# Stepwise mutation of a nanobody against a peptidase M48 domain-containing protein

The target is a peptidase M48 domain-containing protein from Bacteriovoracales.

Target sequence: MINAIKKTFTKNTEEQNLPLVDFSDPAHHWIVSNPHIFRFFQDILGQLDEEECESLASYGQLVFLESQGMYSSVIPSHGDKTFVLIYPQLLKLIRSADNEMAQAVIFHELGHLYYRHFTMRSQIGEMTKQIEADEFSIRHGHALGLFNFLKGMPITTEVSQRLEMIRLRT

Starting nanobody sequence: QVQLVESGGGLVQAGDSLRLSCAASGRTESIVAMGWFRQAPGKERERVASIRNIGGIPDYADSVKGRFTISRDNAKRTLYLQMNTLKPEDTAVYYCAARDFSAKRYWGQGTQVTVSS

Computed backbone of the complex, before any changes:
């Protein structure tokens, strides 16, 4: 039997006081310098429940960076920081007056982290990973935003299946 | 910073009710969710109930559903936990918690609830 002596008082104080997203990090200047973008990320974090915050925090702190690419990518790290790259087309959606599609996409990316899709223990297929990530977005109320986002993409077997699964849930 | 102060704990009999209060002060504008956790001797701290400020429906642990009710008075900056039909297994230190928009969590000092049979 493992006799774990919990440093509950000290550990809980230090570990529970760390933010999931450190907005004072210079990497987040592009967020905090724009009130609309800052509110967008605050809203994302405010929609997470306590268990979701704890689960995501196991990847360290989340860092959102502007970069070049299609929409977004996740670079999971070990223990310290996990990077979510925001590409120009997603940034355009974030900046729009109605950023519901952007919220849906960000929750989809967080879903990949929440369901541990980047670990060696994740042996499920790629389509299943996409459906699980979609479910994370749907359960936070972003089904319509996700549906509208996918409708704007080129039609593929994957996109068609994801659209149908969203319709069955609504 | 945010400070949380619990009150309303005590010793009661099984079947009784208690109402816990949590007074929040400081930079409360940044708080996006509040909740109650509890820790019985020798056990891990567990979530009892929580509520988000925006679009949030109260969320309860299965063991307290139907018996406990979380509520919030925004004007008084106070969170409540109404605990009905208390059982000996509800005995624990109850902690108020708050989470800000960066998902940083703040804790109160705790209030003891003891339910005797």

Every structure and binding effect described here is a computer prediction, not a measurement.

## Step 1: V32I and G56S

The starting nanobody, the first template, receives V32I in CDR1 and G56S in CDR2, and the pair is expected to help. Binder Val32 rests against target Gly46, and isoleucine keeps that contact. Ser56, like the glycine it replaces, has no lasting contact with the target. Elsewhere, binder Arg99 loses its hydrogen bond to the backbone of target Leu48.

Glycine leaves a helix surface open, so a slightly longer hydrophobic side chain may cover it better, but neither mutation can be credited alone. Both enter the template.

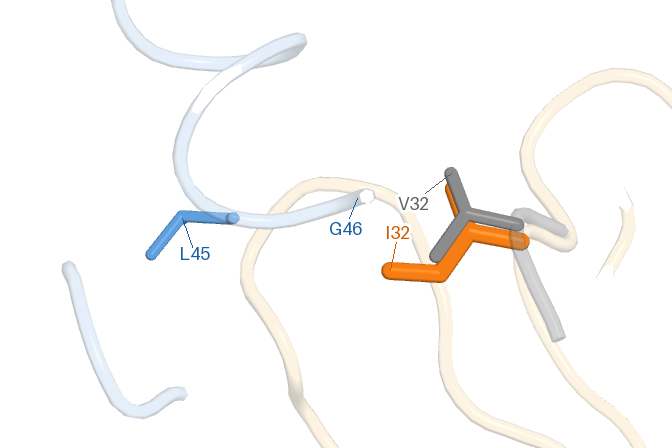
V32I beside target Leu45 and Gly46, with the old side chain in gray, the new one in orange and target residues in blue. Only one of the repeated predictions is pictured each time, with dashes for its possible hydrogen bonds; the text counts only contacts that most of the models share.

## Step 2: I32A and R99W

Combining I32A with R99W in CDR3 is expected to hurt badly. In the template, binder Ile32 touches target Gly46, while binder Arg99 forms salt bridges with target Glu14 and Glu50 and lies against Glu50 and Cys53. The variant cannot be placed reliably on the target, so its contacts are unknown.

Alanine offers less packing surface, and tryptophan puts a bulky neutral ring where a positive charge meets acidic side chains. Either could be responsible, and neither is kept.

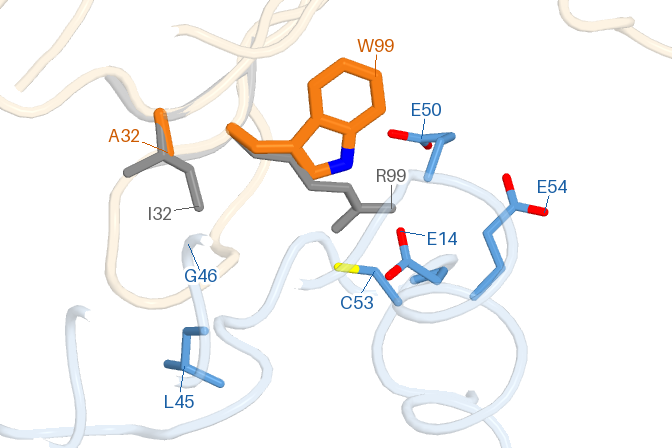
R99W and I32A laid onto the template's pose, near target Glu14, Gly46, Glu50 and Cys53.

## Step 3: R52E and R99H

This step pairs R52E in CDR2 with R99H, which is expected to hurt binding severely. Binder Arg52 hydrogen-bonds to the backbone of target Gln47, and binder Arg99 pairs with target Glu14 and Glu50. With both replaced, no dependable complex emerges.

Glutamate cannot stand in as a hydrogen-bond donor, and histidine is shorter than arginine and mostly uncharged, so both sites plausibly suffer. The template stays as it is.

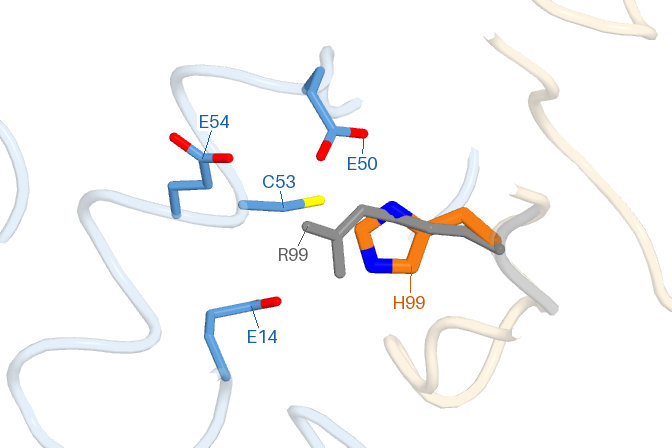
R99H overlaid on the template's pose, with target Glu14, Glu50, Cys53 and Glu54.

## Step 4: F101Y

On its own, F101Y in CDR3 is expected to help. Binder Phe101 sits against target Phe23, Phe38 and Gln42, and tyrosine keeps the same partners.

The ring still suits the target's phenylalanines, and the added hydroxyl may suit the polar edge near Gln42 or the solvent. No new hydrogen bond appears, however, so the contacts do not establish the cause. Tyr101 joins the template.

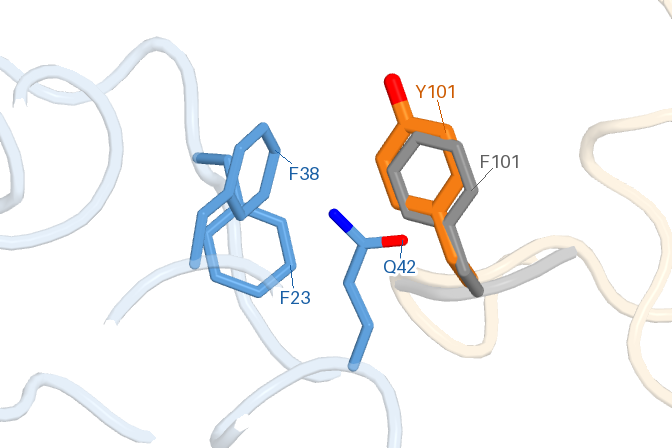
F101Y with target Phe23, Phe38 and Gln42.

## Step 5: R52K

The charge-preserving mutation R52K is expected to hurt a great deal. The template's Arg52 donates a hydrogen bond to the backbone of target Gln47, whereas the lysine variant has no trustworthy binding geometry.

Positive charge alone seems insufficient here. Arginine's longer reach and flat guanidinium group, with several donors, may be what this backbone site requires. Arg52 stays.

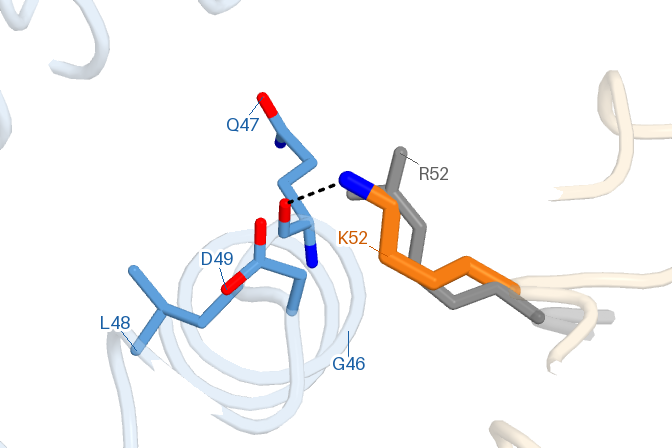
R52K next to target Gly46, Gln47, Leu48 and Asp49.

## Step 6: R99Y and S102D

R99Y and S102D, both in CDR3, are together expected to hurt heavily. Before the change, binder Arg99 bridges to target Glu14 and Glu50 and touches Cys53. Binder Ser102 makes backbone-to-backbone hydrogen bonds with target Leu20 and Val21 and leans on Phe23. Afterward, the nanobody's position is uncertain.

Tyrosine cannot form salt bridges. Aspartate could in principle keep the backbone bonds, but it brings a charge close to hydrophobic residues. The effects cannot be separated, and both mutations are dropped.

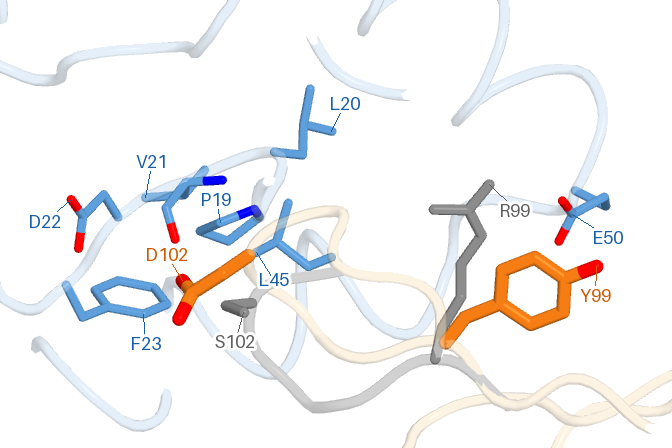
R99Y and S102D laid onto the template's pose, near target Leu20, Val21, Phe23 and Glu50.

## Step 7: I32T

Little change in predicted binding follows from I32T. Where binder Ile32 rests on target Gly46, threonine only grazes it. Binder Arg99 regains its hydrogen bond to the backbone of target Leu48 but loses its salt bridge to Glu14, and binder Lys104 loses contact with target Leu18.

Position 32 appears to tolerate a smaller, more polar side chain, which suggests that close packing here is not decisive. The template keeps isoleucine.

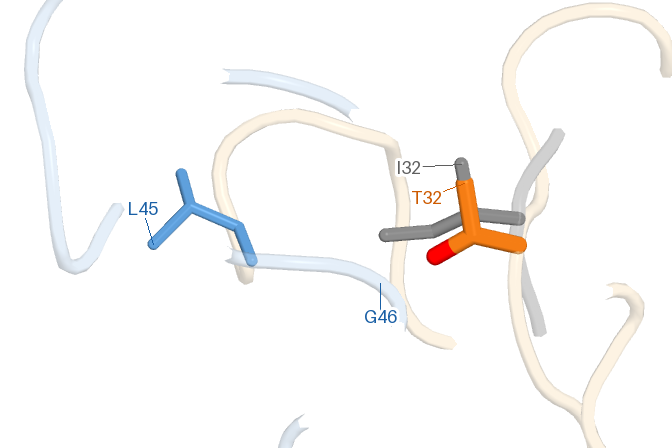
I32T beside target Leu45 and Gly46.

## Step 8: R105D

Reversing a CDR3 charge with R105D is expected to hurt sharply. Binder Arg105 forms salt bridges with target Glu14, Glu50 and Glu54, and the aspartate variant yields no credible complex.

The likely reason is electrostatic: the mutation removes a partner for this acidic cluster and points another negative charge toward it. Arg105 is retained.

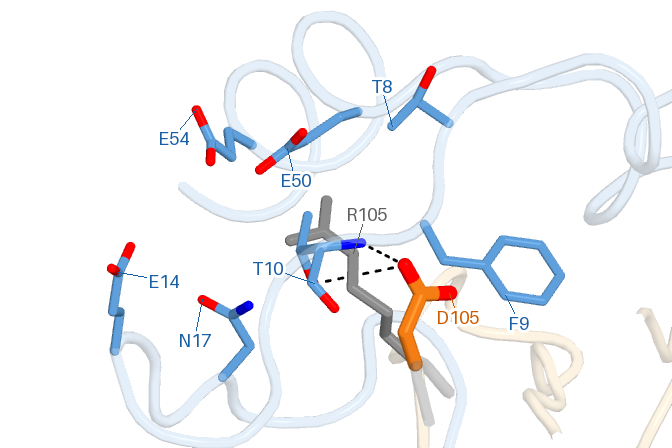
R105D with nearby target residues, including Glu14, Asn17, Glu50 and Glu54.

## Step 9: R99F

Made alone, R99F is expected to hurt greatly. The template's Arg99 pairs with target Glu14 and Glu50 and lies against Cys53. With phenylalanine there, the prediction does not settle on a binding mode.

This step isolates position 99 and suggests that a neutral ring cannot replace a charged group among glutamates. Losing the arginine could therefore be enough to explain steps 2, 3 and 6, although their other mutations may also contribute. The template is unchanged.

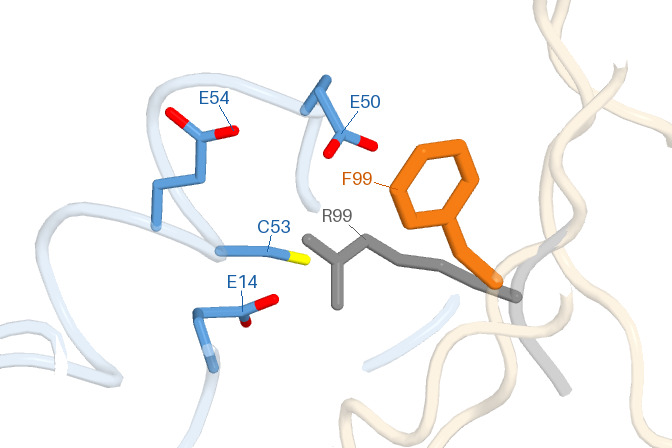
R99F overlaid on the template's pose, with target Glu14, Glu50, Cys53 and Glu54.

## Step 10: I32M

I32M is expected neither to help nor to hurt appreciably. Methionine touches target Gly46 as isoleucine does. Binder Ile54 gains a contact with target Asp43, and binder Arg99 again trades its salt bridge with target Glu14 for a hydrogen bond to the Leu48 backbone.

With isoleucine, threonine and methionine faring alike, position 32 looks fairly permissive. Ile32 remains in the template.

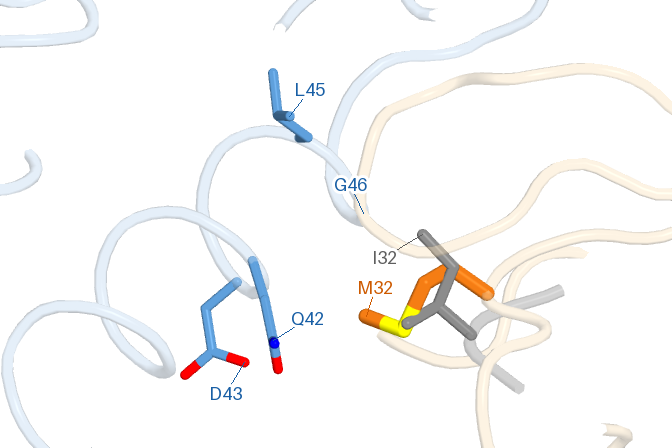
I32M near target Gln42, Asp43, Leu45 and Gly46.

## Step 11: Y101W and K104V

Introducing Y101W and K104V into CDR3 is expected to hurt badly. Binder Tyr101 nestles against target Phe23, Phe38 and Gln42, and binder Lys104 runs along target Asn17, Leu18 and Pro19. The variant's placement is too uncertain to show new contacts.

Tryptophan may be too large for a site that accepts phenylalanine and tyrosine, or valine too short to follow the target loop. Neither is tested alone, and neither is carried forward.

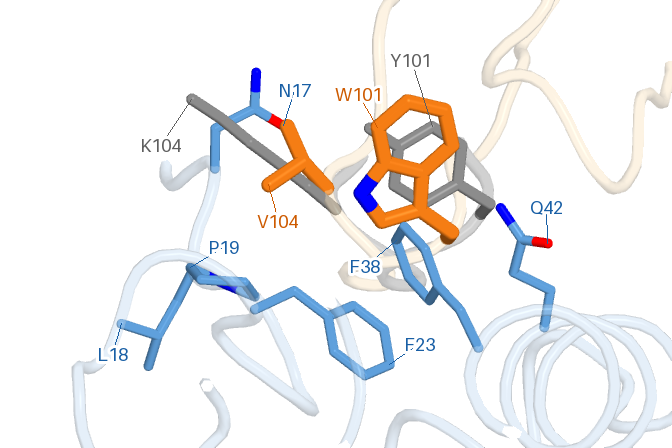
Y101W and K104V with target Asn17, Leu18, Pro19, Phe23, Phe38 and Gln42.

## Step 12: S102V and K104F

Next come S102V and K104F, a combination expected to hurt severely. In the template, Ser102 pairs its backbone with target Leu20 and Val21 and touches Phe23, while Lys104 contacts target Asn17 through Pro19. No reliable arrangement is found for the variant.

Backbone pairing needs the chains to approach closely, and a branched valine or a rigid ring might interfere. This step and step 11 both remove Lys104, which hints at a role for it without isolating one. The template keeps both original residues.

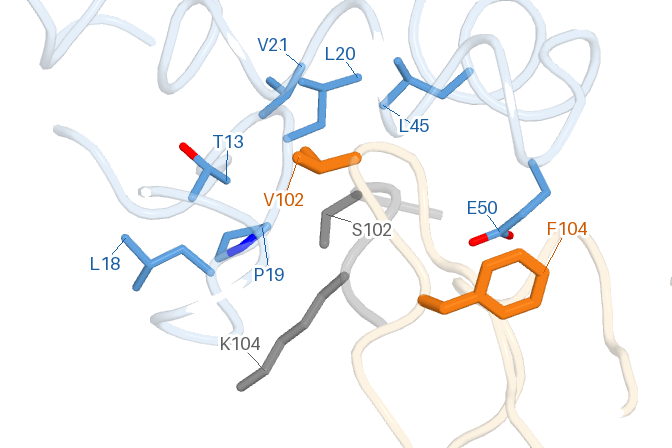
S102V and K104F laid onto the template's pose, near target Leu18, Pro19, Leu20 and Val21.

## Step 13: N53F

In CDR2, N53F is expected to help a great deal. Neither binder Asn53 nor the new phenylalanine holds a steady contact with the target, and the only contact change is that binder Arg99 loses its salt bridge to target Glu14.

The contacts do not explain the gain. The ring might influence the shape of the loop that carries binder Arg52, but that is conjecture. Phe53 enters the template.

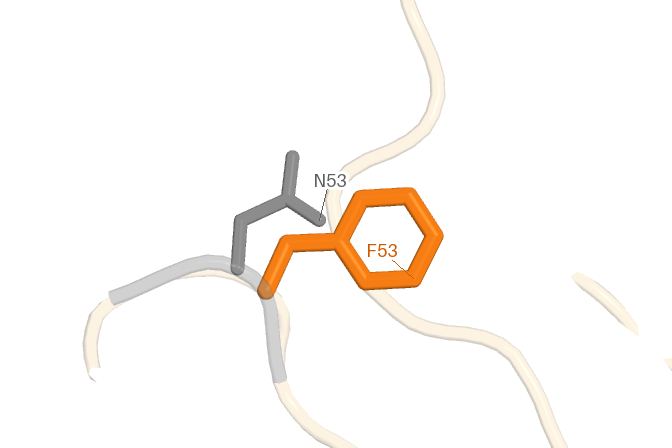
N53F, with no target residue close enough to be drawn.

## Step 14: S50K

Placing lysine in CDR2 with S50K is expected to hurt heavily. Binder Ser50 only brushes target Glu50, and the lysine variant cannot be positioned with confidence.

A positive charge near glutamate looks attractive, but a long side chain may not fit here. It could also crowd the binder arginines already gathered around target Glu50. Serine stays.

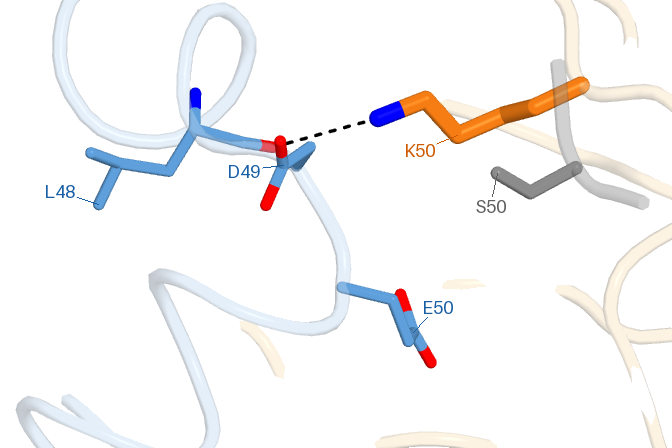
S50K beside target Leu48, Asp49 and Glu50.

## Step 15: D59T

The CDR2 mutation D59T is expected to hurt. Binder Asp59 lies close to target Asp49, a like charge, whereas threonine makes no persistent contact. The nanobody shifts on the target, and binder Arg52 gains a packing contact with target Gln47.

Removing an apparent repulsion would normally seem favorable, so these contacts do not account for the result. Asp59 may help hold CDR2 or its neighbors in position, and it is kept.

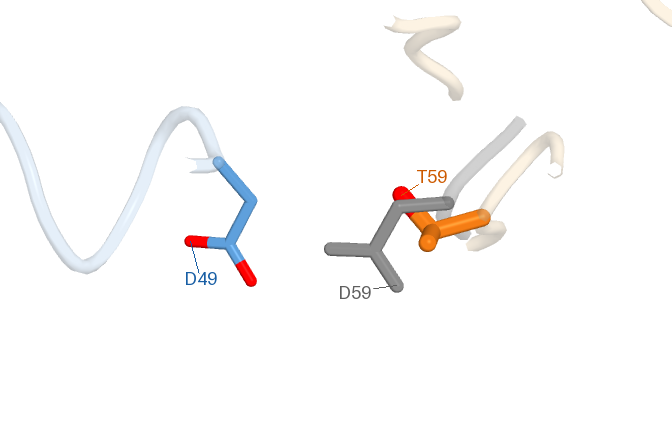
D59T next to target Asp49.

## The resulting design

The best design is the template from step 13, carrying V32I, N53F, G56S and F101Y. It is predicted to bind far better than the starting nanobody, and its modelled interface is confident.

Final sequence: QVQLVESGGGLVQAGDSLRLSCAASGRTESIIAMGWFRQAPGKERERVASIRFIGSIPDYADSVKGRFTISRDNAKRTLYLQMNTLKPEDTAVYYCAARDYSAKRYWGQGTQVTVSS

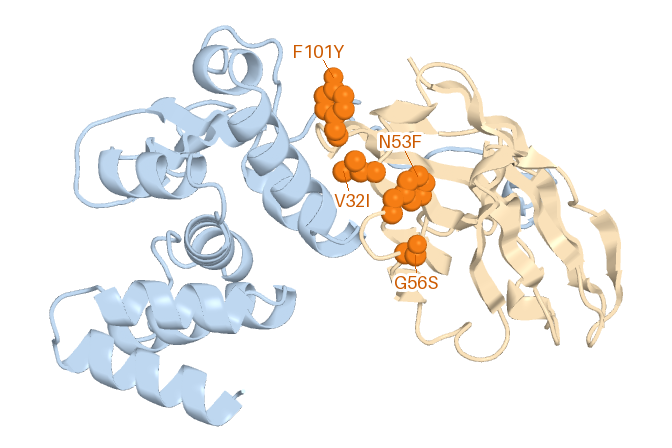
The whole final complex, with the target in pale blue, the binder in pale orange and side chains that differ from the start as orange spheres.

## What the predictions favor

The predictions favor an interface carried mainly by CDR3. Binder positions 99 and 105 are best left as arginines, which in the final model form salt bridges with target Glu50 and Glu54. Binder framework residues Phe37 and Arg47 also rest against that Glu50. Binder position 101 suits an aromatic ring against target Phe23, Phe38 and Gln42, with tyrosine preferred to phenylalanine. Beside it, the small Ser102 and Ala103 and the long Lys104 follow the target loop between Asn17 and Phe23, with Ser102 supplying backbone hydrogen bonds.

Outside CDR3, the binder fares best with arginine at 52 to reach the backbone of target Gln47, a small serine at 50, and, for reasons the contacts leave open, phenylalanine at 53 and aspartate at 59. Position 32, over target Gly46, accepts isoleucine, threonine or methionine.

The predictions argue against neutral rings at 99, negative charge at 105, lysine at 50 or 52, and threonine at 59. Tryptophan at 101, aspartate or valine at 102, and valine or phenylalanine at 104 are also suspect, though each is seen only alongside another mutation.